# Editing a minibinder against an ABC transporter ATPase

Our target is the ATPase component of an ABC-type multidrug transport system from Thermotogales.

Target sequence: MIKFENISHQFKDKKALENINGIIDDGEVVAIIGENGSGKSTLLNVVATFIKPSSGKLIYNDMNVFERKENIEKFRELISYVSEKSTFIPELTLRDNLLYFKSVFSSQRCIHDIAMHVKIDNLLDENPNKLSKGQKQRFALAISLLKDAKIILLDEPAEGLDIETKQIVKDLVKEFKEKSCTVFYVTHDEDEVEEVCDKIIALKDGKVKFFGTVDEFWKTYEKFYSVTFEPLENPGKKLTRIMNIDELKIAQEKIRVLHIRNLGLREIINITENVYVEHKATQQR

Starting minibinder: MDREEREKLFKRLFKKIMKRLLEFLLERFEDIMEDLNDDDDDDDDDDDDDEDDEDEYFADFMDYAADLMRKQMKGFEKEYKKFMRRQ

A model of the two together, with the target as the first chain:
Amino acid sequence: MIKFENISHQFKDKKALENINGIIDDGEVVAIIGENGSGKSTLLNVVATFIKPSSGKLIYNDMNVFERKENIEKFRELISYVSEKSTFIPELTLRDNLLYFKSVFSSQRCIHDIAMHVKIDNLLDENPNKLSKGQKQRFALAISLLKDAKIILLDEPAEGLDIETKQIVKDLVKEFKEKSCTVFYVTHDEDEVEEVCDKIIALKDGKVKFFGTVDEFWKTYEKFYSVTFEPLENPGKKLTRIMNIDELKIAQEKIRVLHIRNLGLREIINITENVYVEHKATQQR
Amino acid sequence: MDREEREKLFKRLFKKIMKRLLEFLLERFEDIMEDLNDDDDDDDDDDDDDEDDEDEYFADFMDYAADLMRKQMKGFEKEYKKFMRRQ
Repeated sequence: MIKFENISHQFKDKKALENINGIIDDGEVVAIIGENGSGKSTLLNVVATFIKPSSGKLIYNDMNVFERKENIEKFRELISYVSEKSTFIPELTLRDNLLYFKSVFSSQRCIHDIAMHVKIDNLLDENPNKLSKGQKQRFALAISLLKDAKIILLDEPAEGLDIETKQIVKDLVKEFKEKSCTVFYVTHDEDEVEEVCDKIIALKDGKVKFFGTVDEFWKTYEKFYSVTFEPLENPGKKLTRIMNIDELKIAQEKIRVLHIRNLGLREIINITENVYVEHKATQQR
Repeated sequence: MDREEREKLFKRLFKKIMKRLLEFLLERFEDIMEDLNDDDDDDDDDDDDDEDDEDEYFADFMDYAADLMRKQMKGFEKEYKKFMRRQ
């Protein structure tokens, strides 16, 4: 169990994080979403222990992580951080890299079984420099599997990758969840959030806009679509509008749909919040 | 390959591993500082108090870096012993 107790972080004159509170249970997959500058990277860096928060507590199973150096070091043993900027040793084959990291982590895992898990077993004698971006990510995941970690930090793990690699990432996240690992999943691709994650931490301007399960999110918010269409009444005129499902059902009889895009979770929060803030301000306190 | 050549090869590999780790750590630190600075987006900021904050971040990151480097050196030492014992 990971608990955020009033975590705040100030950098220069700006609060990068402001009063973050919440609980993440073992075996939960948590998305951290937000725009650039929202605090999502700062929050991930705190969990990774790359930076210490200005105030508040990060608690893991009754241990206050930043209380003392011994606690920080114990917590780091539980973390596997995976990003697109890997620590691969380009002078070694994939096999020799895995053997090296197996020694570093004192792992008992079979490197061939790990390589099969992420579908790089046929590449073990290749040099990392010859790997595609997707193959490099699979290899980074293989290295993360060597560590007996309880907290997995995935920093943009599927961005810009082929469908096969994206599926491998999803399957591996499910395996971590089955092992009761806590997974932090930072992504710009919010379609992945619904498919993979149990909880959402949505940040804006260093503050939590939503912290709860995916199910709770859809009890609070409705889906919206960006619809590009031609009115049947005025063929050849291309328009784009945002519609909910009821509006789209009504409009379908009067338009020819050219494209439909699901609005992302952040877009939905922003649209709903503008209306919600207006209603709350008139009822408030 | 004789023992001297094997040791020379392994020392060269060690230097490359440590160089790559240092490059990774520097890149990671730069990314952390860029993430923090992107939130500011202010070119006319002339605040001397910010230098103390950056020093504290560097110290925190160097603690992580030292821990990582120590673990990598232990792993490399294990592999060196195995390599030097094998024929």

Every structure and binding effect we discuss is inferred by computation rather than observed in an experiment.

## Glu79Trp

Carrying Glu79Trp, our first candidate is predicted to bind better than the starting design. In the binder's second helix, Glu79 rests against the target's Ser103 and hydrogen-bonds to it. Tryptophan instead lies against target Leu92, Leu99 and Tyr100, a nonpolar patch that probably suits a broad ring. Binder Lys16 and Arg86 also gain salt bridges to target Glu91 and Asp96, respectively. We keep the edit, and this becomes the parent sequence, the best design so far, on which we build.

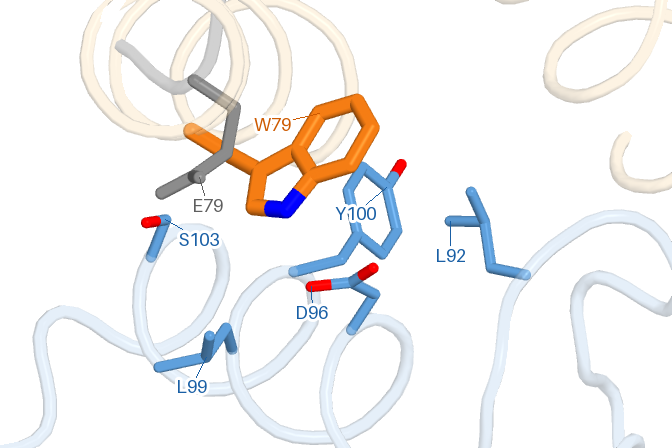
Glu79Trp, with the old side chain in gray, the new one in orange, and target residues including Leu92, Leu99, Tyr100 and Ser103 in blue. Each close-up shows one of several predicted models, with close polar atoms joined by dashes; some don't hold up in repeat predictions, and the text doesn't count them.

## Tyr64Ser

In this binder, Tyr64Ser reduces predicted binding. The tyrosine, on the second helix, leans on target Phe50 and Arg76. Serine still touches Phe50 and makes hydrogen bonds to Arg76 and the backbone of target Thr49, while binder Met33 and Asn37 lose contact with target Phe11. Notice that the new hydrogen bonds apparently cannot make up for the lost packing. We keep Tyr64.

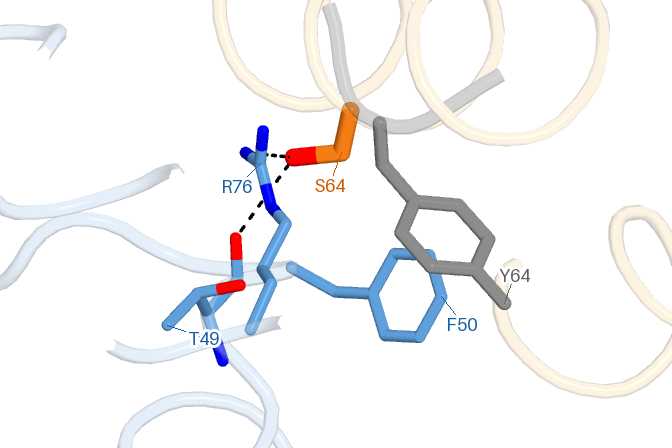
Tyr64Ser beside target Thr49, Phe50 and Arg76.

## Ile32Ala

For Ile32Ala, the computed effect on binding is neutral. This first-helix isoleucine sits against target Phe50, whereas alanine only grazes target Thr42 and Asn45. Elsewhere, binder Arg28 gains a salt bridge to target Asp155, and binder Asn37 lets go of target Phe11 and Lys12. Such gains and losses may cancel, and the parent sequence stands.

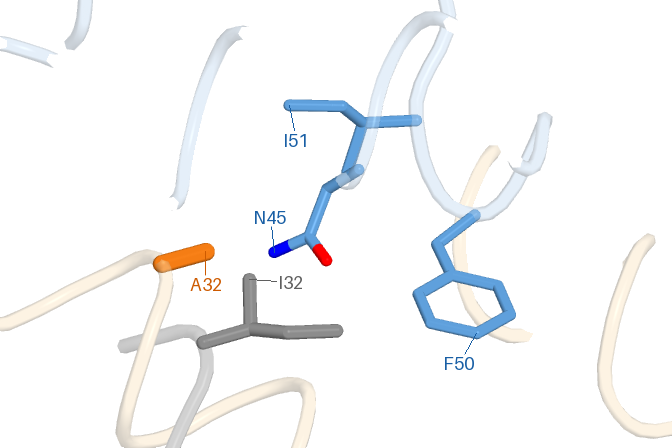
Ile32Ala with target Asn45, Phe50 and Ile51.

## Gly75Leu

With Gly75Leu, the binder is expected to bind far worse than the parent sequence. Gly75, in the second helix, just brushes target Ser103 and Val104. The leucine candidate cannot be placed reliably on the target, so we have no new contacts to read. Plausibly, the helix passes too close here to admit a bulky side chain. Glycine stays.

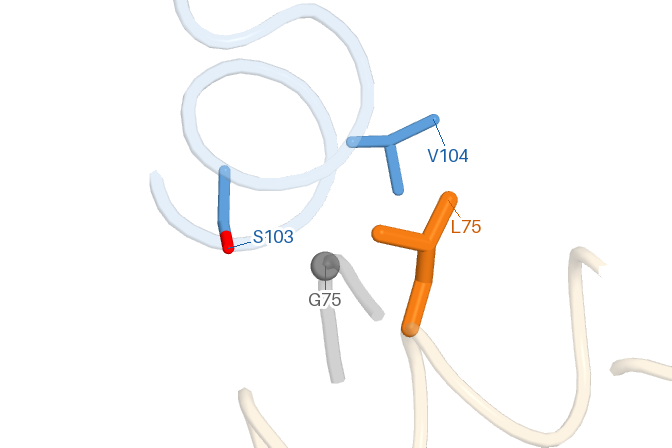
Gly75Leu near target Ser103 and Val104.

## Asn37His

Asn37His does not appreciably alter modelled binding. At the end of the first helix, histidine does what asparagine does, touching target Phe11 and hydrogen-bonding to target Lys12. Either polar side chain seems to serve, and we stay with asparagine.

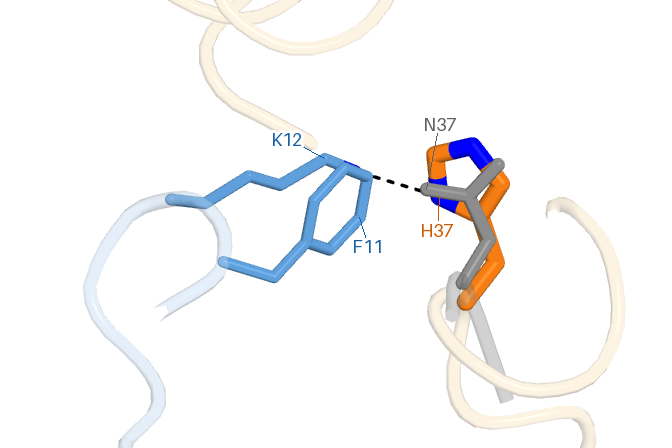
Asn37His beside target Phe11 and Lys12.

## Arg20Tyr, Gly75Arg and Phe76Trp

Now take Arg20Tyr, Gly75Arg and Phe76Trp together: the predicted effect is strongly unfavorable for binding. In the parent sequence, first-helix Arg20 skims target Thr87 and Phe88, Gly75 lies by target Ser103 and Val104, and Phe76 rests on target Tyr100. No trustworthy bound arrangement emerges for the candidate. Crowding at position 75 would fit what we saw with leucine, but we cannot separate the three edits. None is kept.

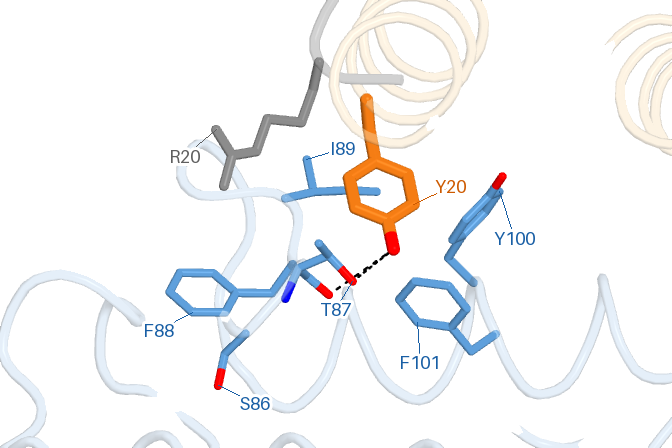
Arg20Tyr among target residues including Thr87, Phe88, Ile89 and Tyr100.

## Asp40Glu

Carrying Asp40Glu, the binder is essentially unchanged in predicted binding. This position is in the loop between the helices, and neither acid makes a lasting contact with the target. The extra methylene presumably has nothing to act on, and we leave it out.

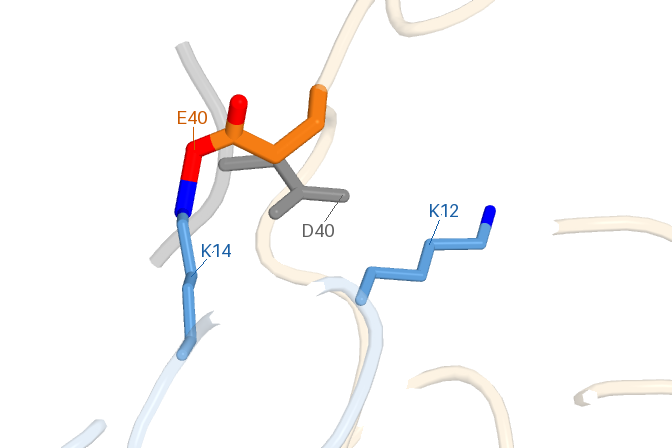
Asp40Glu with target Lys12 and Lys14.

## Asp63Trp

In this binder, Asp63Trp sharply reduces computed binding. From the second helix, Asp63 forms salt bridges with target Lys69 and Arg76. With tryptophan, the binder's placement becomes uncertain. The likely cost is removing a negative charge from a positive patch and putting a large ring there instead. Asp63 remains.

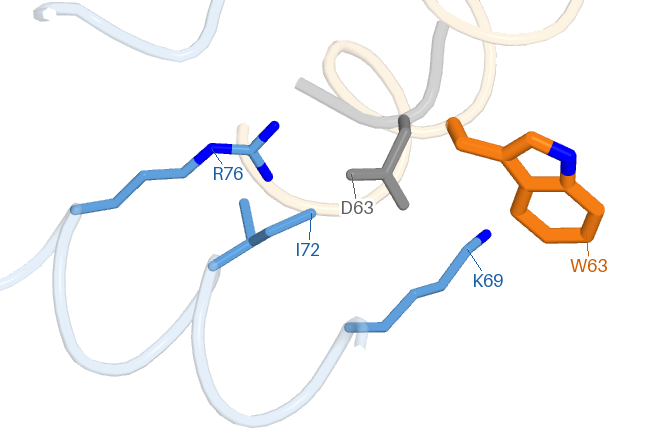
Asp63Trp near target Lys69, Ile72 and Arg76.

## Arg70Gln

For Arg70Gln, the expected effect on binding is neutral. Arg70, on the second helix, pairs with target Glu73, while glutamine finds no consistent partner. That salt bridge seems to contribute little, perhaps because water competes for both charges. The parent sequence stays as it is.

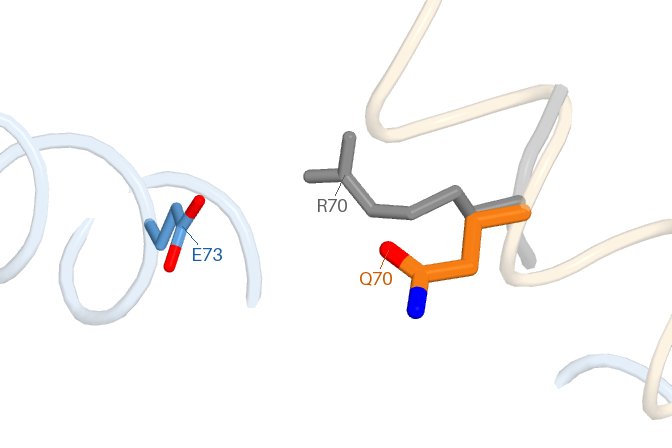
Arg70Gln and target Glu73.

## Tyr57Val

With Tyr57Val, the binder is predicted to bind far better than the parent sequence. This second-helix tyrosine touches target His9 and Phe11, and hydrogen-bonds to His9 and the backbone of target Gln10. Valine retains only the Phe11 contact.

Now look further along the helix: binder Asp60 settles against target Ile51, and binder Phe61 gains a backbone-to-backbone hydrogen bond with target Phe50. The smaller side chain may let the helix seat more closely. We carry Val57 forward alongside Trp79.

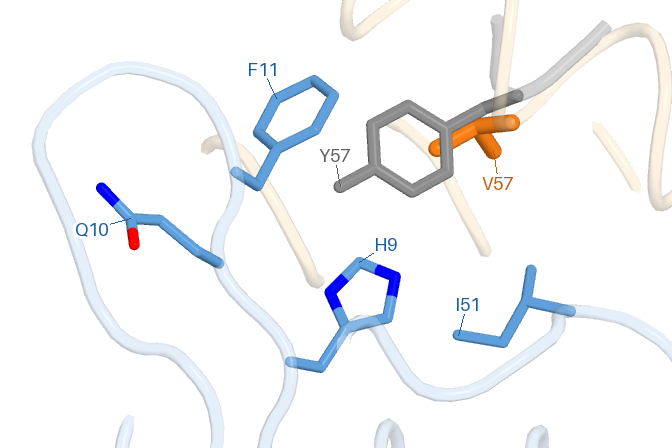
Tyr57Val with target His9, Gln10, Phe11 and Ile51.

## Asp39Glu

Asp39Glu leaves modelled binding about where it is. In the binder's loop, Asp39 makes a salt bridge with target Lys14, which glutamate hardly contacts. A pairing from a potentially mobile loop may be worth little. We retain aspartate.

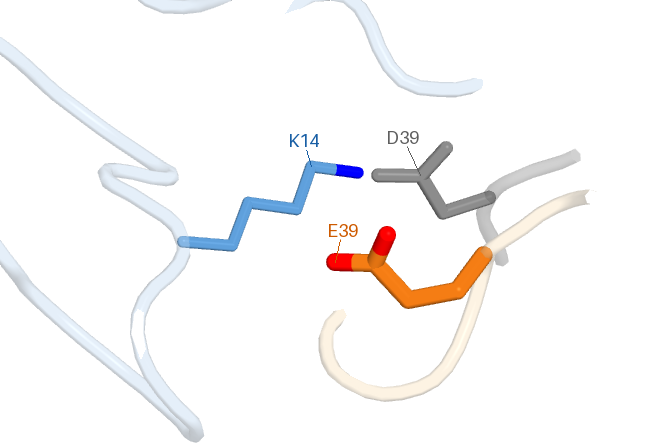
Asp39Glu beside target Lys14.

## Arg28Leu, Glu56Arg and Gln72His

Now take Arg28Leu, Glu56Arg and Gln72His together: the predicted effect is favorable for binding. On the first helix, Leu28 gives up arginine's hydrogen bonds to target Tyr81 and Ser83 but stays against target Phe50. On the second, position 56 has no stable target contact before or after. His72 preserves glutamine's hydrogen bond to target Tyr100 and its packing with Tyr100 and Val104, and also reaches target Phe101.

Leucine may suit an aromatic neighbor without burying a charge, and histidine's ring may fill its site better, but we cannot credit any single edit. All three join the parent sequence.

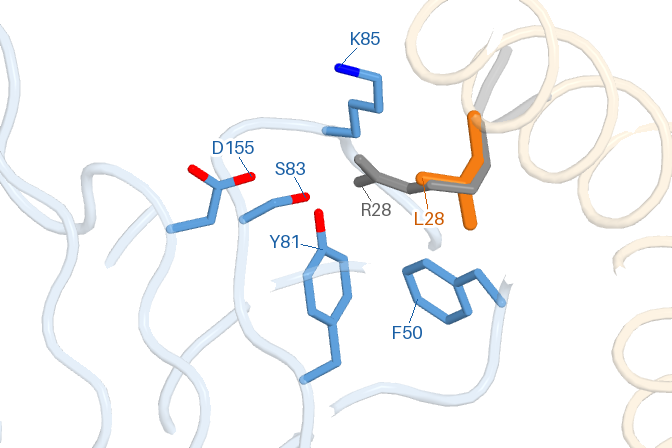
Arg28Leu among target residues including Phe50, Tyr81 and Ser83.

## Lys16Asp

Carrying Lys16Asp, the binder roughly matches the parent sequence in predicted binding. Both side chains reach from the first helix to target Glu91, but aspartate brings like charges together. The contacts do not explain why this goes unpenalized. We keep lysine.

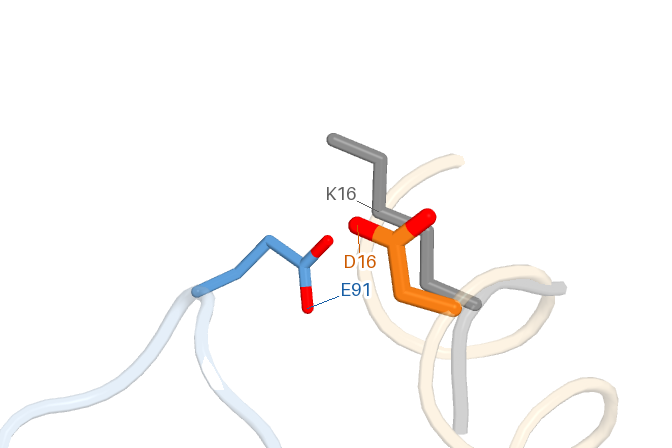
Lys16Asp beside target Glu91.

## Lys71Leu

In this binder, Lys71Leu does not noticeably alter computed binding. The second-helix lysine forms a salt bridge with target Glu77, whereas leucine makes only glancing contact with target Val104. This charge pair also looks dispensable, and the edit is not taken up.

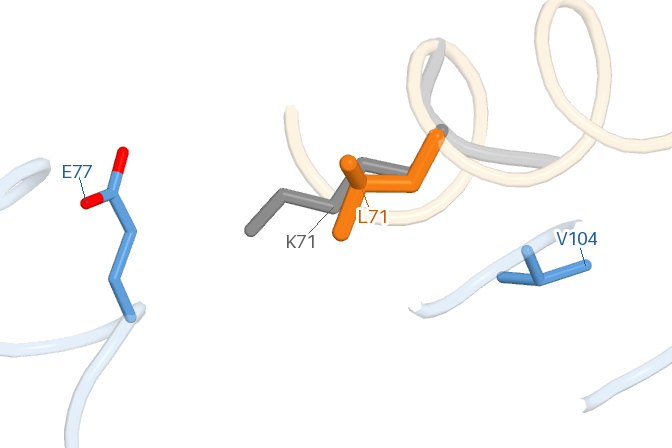
Lys71Leu with target Glu77 and Val104.

## The final design and what this target wants

Our best design combines Glu79Trp, Tyr57Val, Arg28Leu, Glu56Arg and Gln72His. It is predicted to bind far better than the starting design, with a confidently modelled interface.

Final sequence: MDREEREKLFKRLFKKIMKRLLEFLLELFEDIMEDLNDDDDDDDDDDDDDEDDEDRVFADFMDYAADLMRKHMKGFEKWYKKFMRRQ

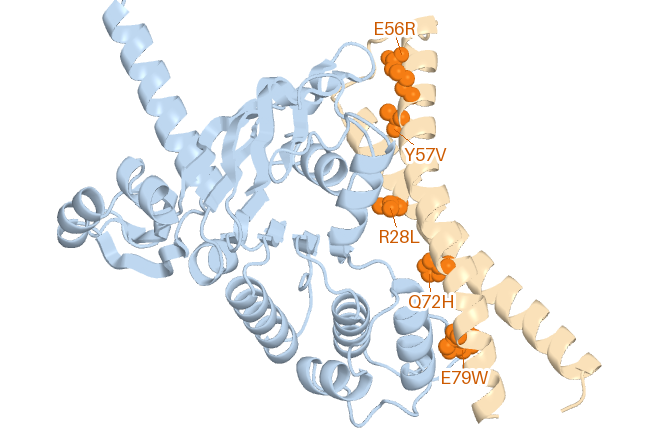
The final complex, with the target in pale blue, the binder in pale orange, and side chains that differ from the start as orange spheres.

So what do the predictions favor? They favor aromatic packing: binder Trp79 on target Leu92, Leu99 and Tyr100, and binder Tyr64 on target Phe50 and Arg76. They prefer compact, nonpolar valine at binder position 57, against target Phe11, and an acid at 63, facing target Lys69 and Arg76. Binder Leu28 and His72, both against target aromatics, are supported only as a group with Arg56.

The predictions tolerate the edits tried at binder positions 16, 32, 37, 39, 40, 70 and 71. They argue against shrinking Tyr64 to serine, trading the charge of Asp63 for a large ring, or adding bulk at Gly75, where the binder passes the target's Ser103 and Val104.